A binder for the endolytic peptidoglycan transglycosylase RlpA faced a surface of mixed chemistry. Aromatic rings lay among lysines, arginines, aspartates and exposed loop backbone, so a helix laid across the site had to cover greasy patches while still providing for the polar groups beside them. The structures and outcomes described here were all predicted by modelling, and none was tested experimentally.

Target sequence: MKTILILGMAAALALAGCGSSPSTPTKPAPATTAKGGGYYLDDGPEANPPANLDAVADAVPRDEPLHRFANRPYVALGKPYTPKTERLAHREEGLASWYGKRFHGKKTASGEVYDMYAMTAAHPTLPLPSYARVTALDSGKSVVVRINDRGPFHGERVIDLSYIAAHKLGYLQRGSTRVRVESLDPTAYDTRGEALIEGVYLQVGAFSRADNAQQLLARLTHALELDPSSSRVVLNDKLHRVQLGPYPSDDAAHAARARVRERLDLDAVLVRRD

Starting binder: MNPNLSPREQLKEDITDTLAILNNRLWIARMAARDAGLSDDPGFRRYEGEMQAIIDALEAERDS

The binder was a 64-residue miniprotein that met the target mainly through its first helix. Throughout, the changed residues are the binder's, and the partners they touch are the target's.

The first variant was Asn23Tyr/Arg45Gln/Tyr47Phe. Asn23 had rested against the target's Lys107, while Arg45 and Tyr47, on the second helix, had no lasting partners. Predicted binding went up, and all three changes were carried forward. Tyr23 hydrogen-bonded to Lys107 and reached Gly111, whereas the other two positions still made no steady contact. A ring lying along a lysine's hydrocarbon stem is a plausible source of the gain, but the three changes were never separated.

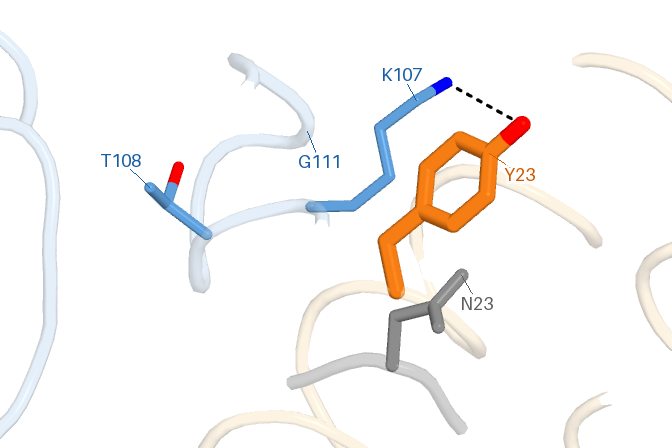
Asn23Tyr beside the target's Lys107, Thr108 and Gly111, with the old side chain gray, the new one orange and target residues blue. In every panel, a dashed line is a polar contact in that particular model; a bond that most other predictions lack is treated as absent in the text.

Trp27Ser replaced a large ring in the first helix that touched Tyr99, Phe103, Asp149 and the stretch from Lys107 to Ala109, with hydrogen bonds to Asp149 and the Arg150 backbone. Against the best design so far, it was predicted to make a better binder, and it was kept. Ser27 hydrogen-bonded to Asp149 and the Ala109 backbone. As the binder resettled, its Arg30 reached Phe103, Met31 reached Tyr99 and Glu48 paired with Lys106, although the Tyr23 hydrogen bond and Glu59 salt bridge to Lys107 were lost. The smaller side chain probably let the helix seat more comfortably while still satisfying the polar groups beneath it.

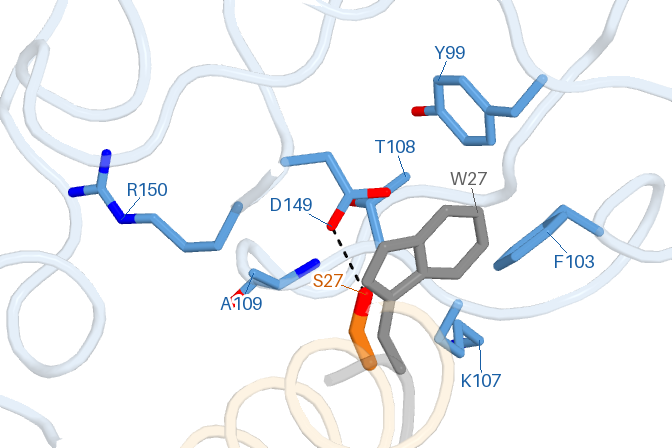
Trp27Ser among the target's Tyr99, Phe103, Thr108, Ala109 and Asp149.

In Ala32Met/Glu48Asp/Leu58Gln, the alanine had sat against Leu77 and Phe153, the glutamate had paired with Lys106, and the leucine had no regular partner. This variant performed far worse in the prediction and was dropped. Neither Met32 nor Asp48 held a contact, Gln58 only grazed Ile4, and the binder's Ala36 left Leu77. Methionine may have been too long for a closely fitting spot, though this variant could not establish that.

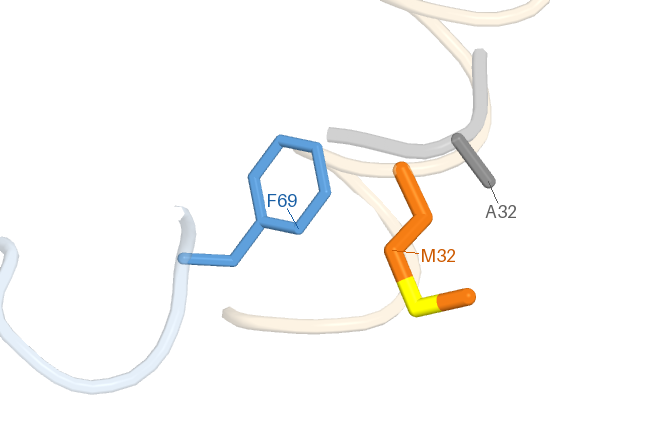
Ala32Met, with the old binder laid onto the new pose and the target's Phe69 drawn.

Asp17Arg/Met31Phe/Glu48Asp altered the aspartate that paired with Arg68 and touched Phe69, the methionine lying among Tyr99, Phe103 and Phe153, and the partner of Lys106. Predicted binding stayed put, so the changes were not adopted. Phe31 extended to Ala122, Asp149, Arg150, Gly151 and Asp160, but Arg17 brought positive charge close to Arg68, and Asp48 scarcely reached Lys106. Better packing and poorer electrostatics may have cancelled.

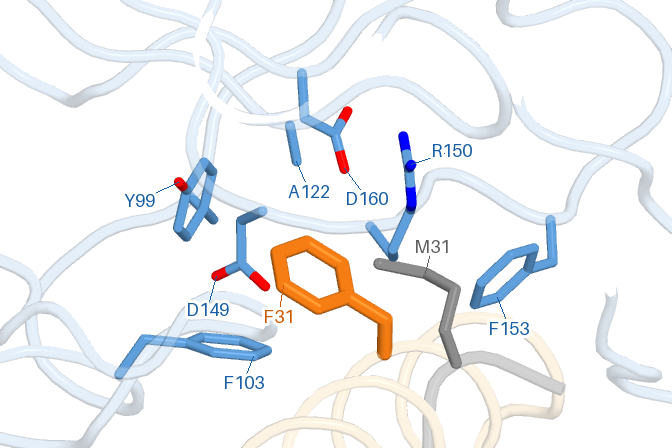
Met31Phe with the target's Tyr99, Phe103, Ala122, Phe153 and Asp160.

Asn24Pro/Ser27Ala/Met31Arg changed both residues that hydrogen-bonded to the Ala109 backbone, along with the methionine in the aromatic pocket. It was predicted to leave a poorer binder and was set aside. Pro24 and Ala27 stayed near Ala109 without those bonds, the link from position 27 to Asp149 disappeared, and Arg31 formed a salt bridge with Asp160. Lost hydrogen bonds, a proline within a helix and a charge among rings could each have contributed.

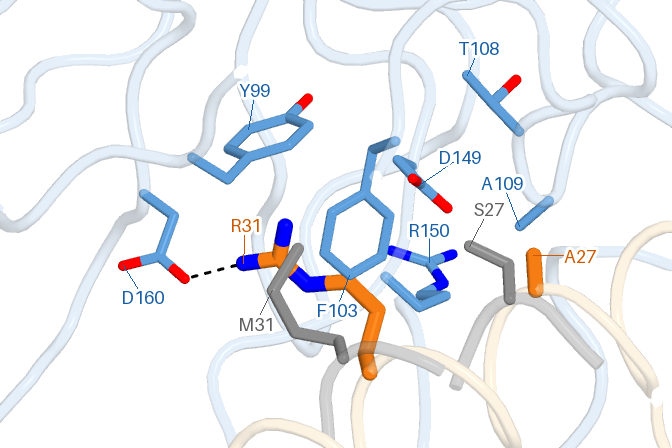
Met31Arg and Ser27Ala near the target's Tyr99, Phe103, Ala109, Asp149 and Asp160.

Ser27Tyr changed only the serine that bridged Ala109 and Asp149. Against the target, the variant was modelled as far worse than the best design so far, and serine stayed. Tyr27 still bonded to Asp149 and touched Phe103, but the backbone bond went, and the binder's Asn24 and Met31 lost their packing with Ala109 and Phe103, respectively. Taken with the tryptophan result, this suggested that a ring here displaced its neighbours, even when it could bond to Asp149.

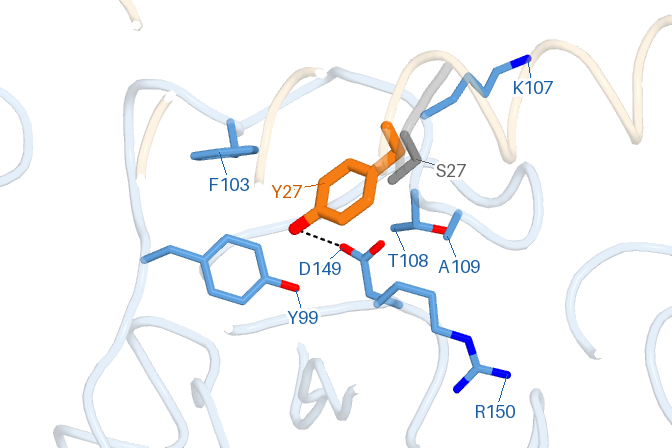
Ser27Tyr with the target's Phe103, Thr108, Ala109 and Asp149.

Ile28Lys put a charge where isoleucine had nestled against Tyr74, Arg150 and Phe153. Computed binding held level, and isoleucine was retained. Lysine kept the same partners, presumably because its methylene chain could stand in for an aliphatic side chain.

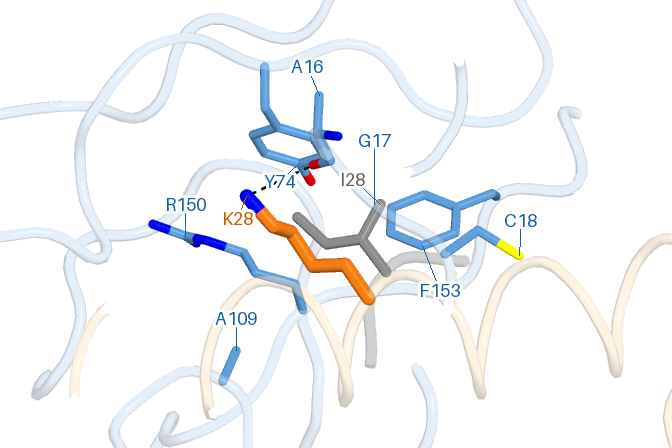
Ile28Lys beside the target's Tyr74, Arg150 and Phe153.

Leu38Lys fell in the loop after the first helix, where leucine had no steady partner. The prediction was for an essentially unchanged binder, and the change was not kept. Lysine found no partner either, as would suit a position outside the interface.

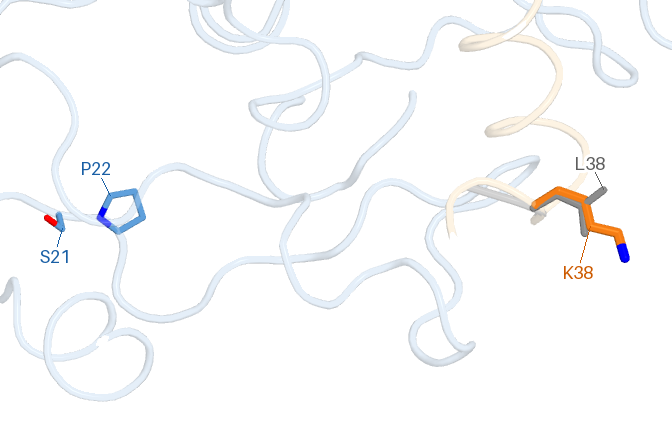
Leu38Lys with the target's Ser21 and Pro22.

Thr18Val swapped a hydroxyl for a methyl group at a first-helix position that made no lasting contact. The variant performed on par in the model and was left behind. Valine likewise stayed clear of the target, so its extra hydrophobicity probably had nothing to act on.

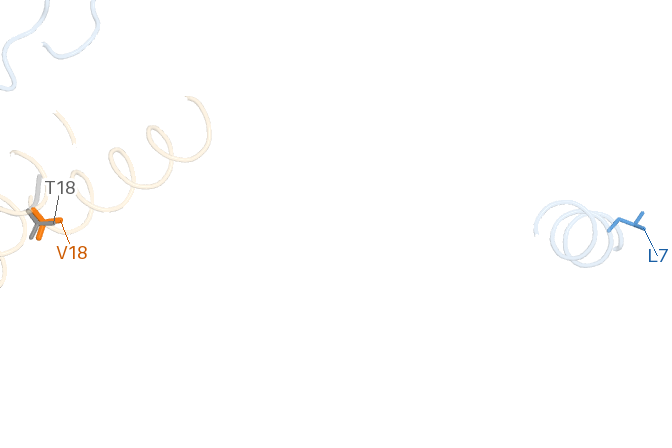
Thr18Val with the target's Leu7.

Glu48Asp, now alone, shortened the acid that paired with Lys106. Predicted binding stayed about where it was, and glutamate remained. Aspartate only brushed the lysine, so the salt bridge seemed to be worth little. The large loss with Ala32Met/Glu48Asp/Leu58Gln therefore more likely involved the other two changes.

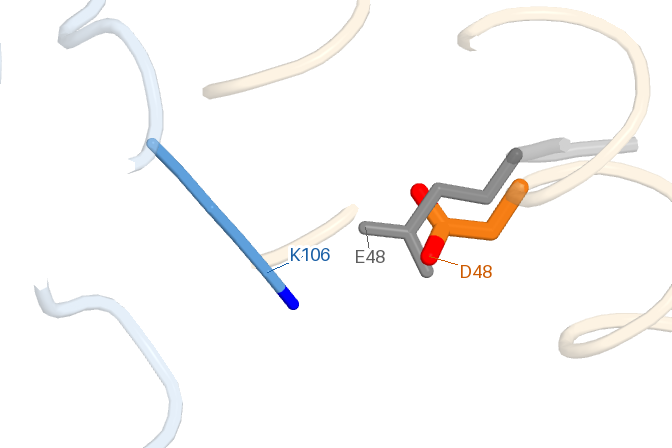
Glu48Asp opposite the target's Lys106.

Glu48Val took the charge off the same partner of Lys106 altogether. It was predicted to leave binding much as before and was not adopted. Valine made no steady contact, which strengthened the impression that this peripheral ion pair was dispensable.

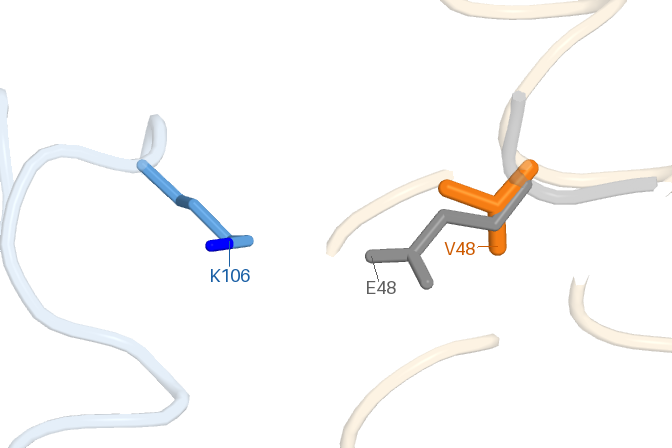
Glu48Val opposite the target's Lys106.

In Ile21Tyr/Ala32Trp/Arg34Leu, the isoleucine had leaned on Phe69 and the alanine on Leu77 and Phe153, while the arginine had touched Phe103 and paired with Asp160, close to Arg157. The variant was modelled as worse than the best design so far and was discarded. Tyr21 hardly met Phe69, Trp32 added Ala76, and Leu34 touched Tyr40 and Phe103 without the salt bridge. The binder's Asn24 and Asp35 also lost packing, so the added bulk may have disturbed the seating of the helix.

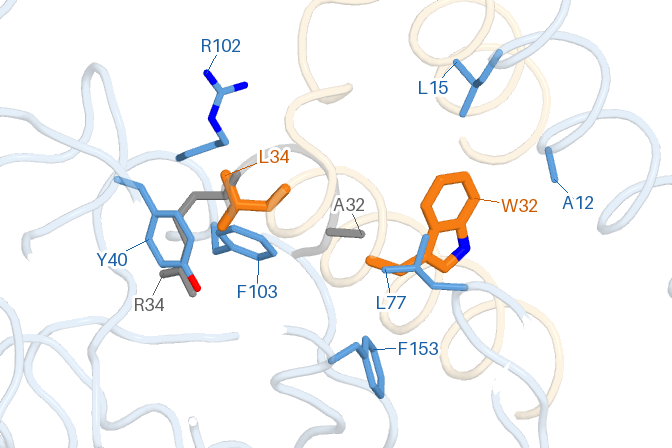
Arg34Leu and Ala32Trp with the target's Tyr40, Leu77, Phe103 and Phe153.

Arg30Ile/Arg34Met/Asp40Trp replaced three charged residues: Arg30 had lain against Phe103 and Lys106, Arg34 had paired with Asp160, and Asp40, in the loop, with Arg102. Predicted binding fell steeply, and none of the changes was kept. Ile30 retained only Phe103, Met34 touched Tyr40 and Phe103, and Trp40 went to the target's Lys27. Both salt bridges were gone, and the binder's Ser39 also left Arg102. Hydrophobic side chains apparently suited this charged rim poorly, although the loss could not be apportioned.

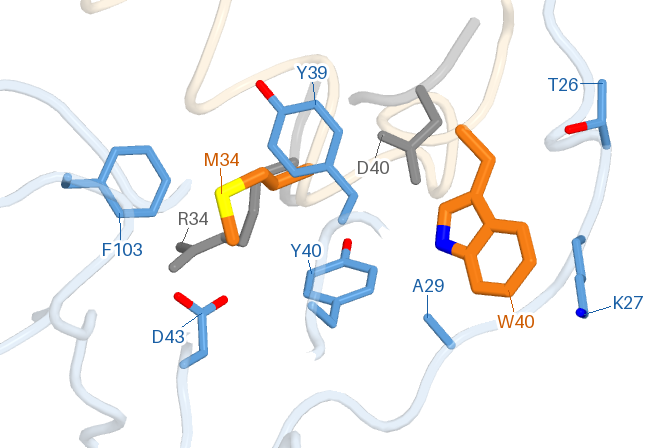
Arg34Met and Asp40Trp with the target's Lys27, Tyr40, Asp43 and Phe103.

Ile28Tyr/Ala32Val/Ala36Glu enlarged three residues along one helical face, which had covered Tyr74, Arg150, Phe153 and Leu77. It was predicted to give a much poorer binder and was dropped. Tyr28 exchanged Phe153 for Ala109, while Val32 and Glu36 kept their predecessors' partners. Elsewhere in the binder, Asn24 lost its packing with Ala70 and Ala109, and Asp35 with Phe153. Crowding may have levered the helix out of position, and an acid against Leu77 was unlikely to help.

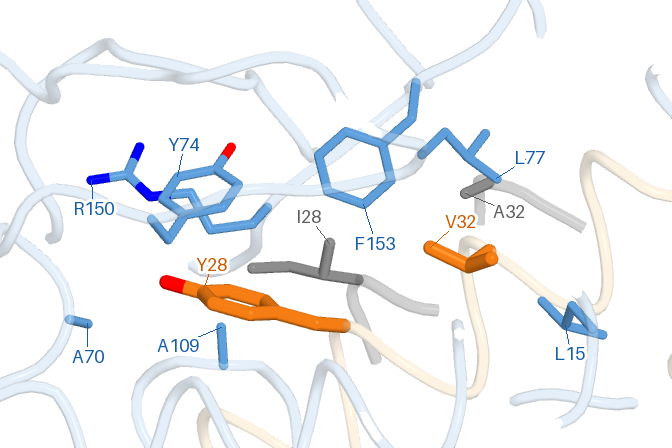
Ile28Tyr and Ala32Val with the target's Tyr74, Leu77, Ala109, Arg150 and Phe153.

Arg25Ile/Met31Trp/Arg34Tyr changed an arginine that skimmed Tyr74 and Val75, the pocket methionine, and the partner of Asp160. In the model it performed on par with the best design so far, which stayed in place. Trp31 spread through the pocket and hydrogen-bonded to Asp149 and the Arg150 backbone, Tyr34 bonded to Asp43 and touched Arg102 and Phe103, and Ile25 met Ala14. These gains may have been offset by the lost salt bridge and by the binder's Asp35 and Ala36 losing packing with Phe153 and Leu77.

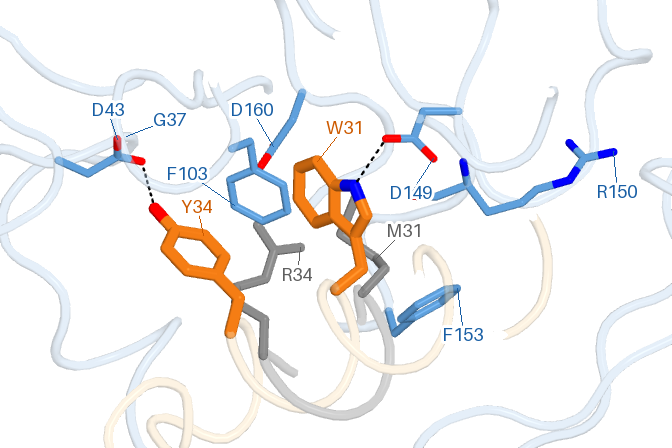
Met31Trp and Arg34Tyr with the target's Asp43, Phe103, Asp149, Arg150 and Asp160.

Arg30Ile, on its own, replaced the arginine that spanned Phe103 and Lys106 despite sharing the lysine's charge. Predicted binding went down, and arginine was retained. Isoleucine reached only Phe103, and the binder's Ser39 again came away from Arg102. The arginine's reach seemed to outweigh any repulsion. The drop was smaller than with Arg30Ile/Arg34Met/Asp40Trp, suggesting an additional cost there from position 34, position 40 or both.

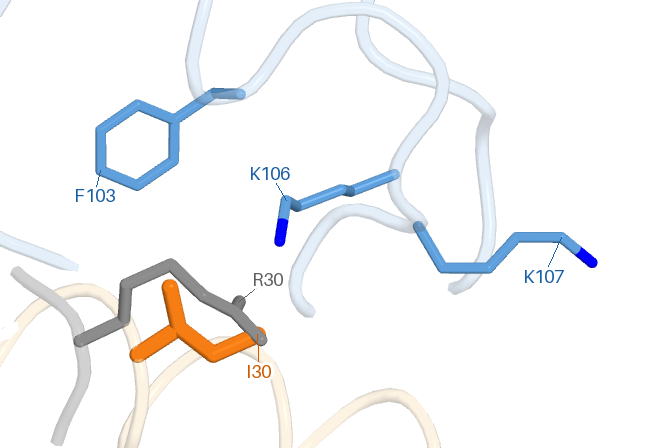
Arg30Ile with the target's Phe103, Lys106 and Lys107.

Asp40Glu lengthened the loop acid that paired with Arg102. It was predicted to leave the binder about as good as before and was not taken up. Glutamate preserved the salt bridge while approaching the like charge of Asp42, so either acid appeared able to serve.

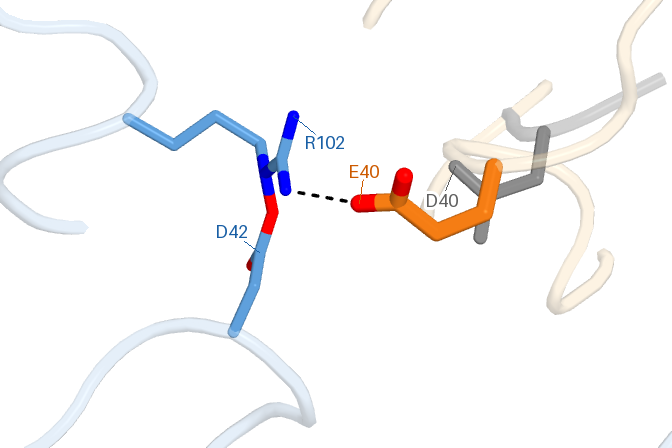
Asp40Glu with the target's Asp42 and Arg102.

The best design overall thus carried Asn23Tyr/Trp27Ser/Arg45Gln/Tyr47Phe. It was predicted to bind far better than the starting design, with a confidently modelled interface.

Final binder: MNPNLSPREQLKEDITDTLAILYNRLSIARMAARDAGLSDDPGFQRFEGEMQAIIDALEAERDS

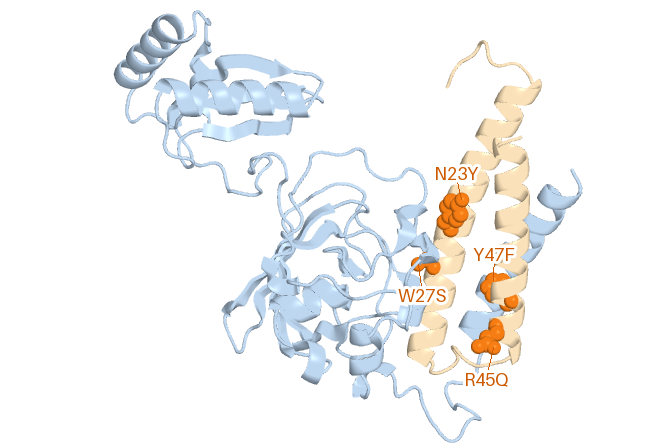
The whole final complex, with the target pale blue, the binder pale orange and the side chains that differ from the start as orange spheres.

The predictions favored an interface carried by the binder's first helix. At its centre they preferred a small hydrogen-bonding residue, Ser27, facing the target's Ala109 backbone and Asp149, with Asn24 bonding to the same backbone. Position 31 suited a hydrophobic side chain among Tyr99, Phe103 and Phe153; methionine sufficed, and variants with larger rings gained nothing overall. An aliphatic chain at 28 covered Tyr74 and Phe153, alanines at 32 and 36 fitted against Leu77, and Tyr23 lay along Lys107, though support for the alanines and tyrosine came only from combined changes. At the rim, the models favored the long Arg30 across Phe103 and Lys106 and were consistent with keeping an acid at 40 for Arg102, while Asp17, Arg34 and Asp35 complemented the target's Arg68, Asp160 and Arg157. Positions 18, 38 and 48 tolerated the changes tried. The things to avoid, by these predictions, were a ring at 27, added bulk on the face toward Leu77, giving up the hydrogen bonds to Ala109, and trading the rim's charged residues wholesale for hydrophobic ones.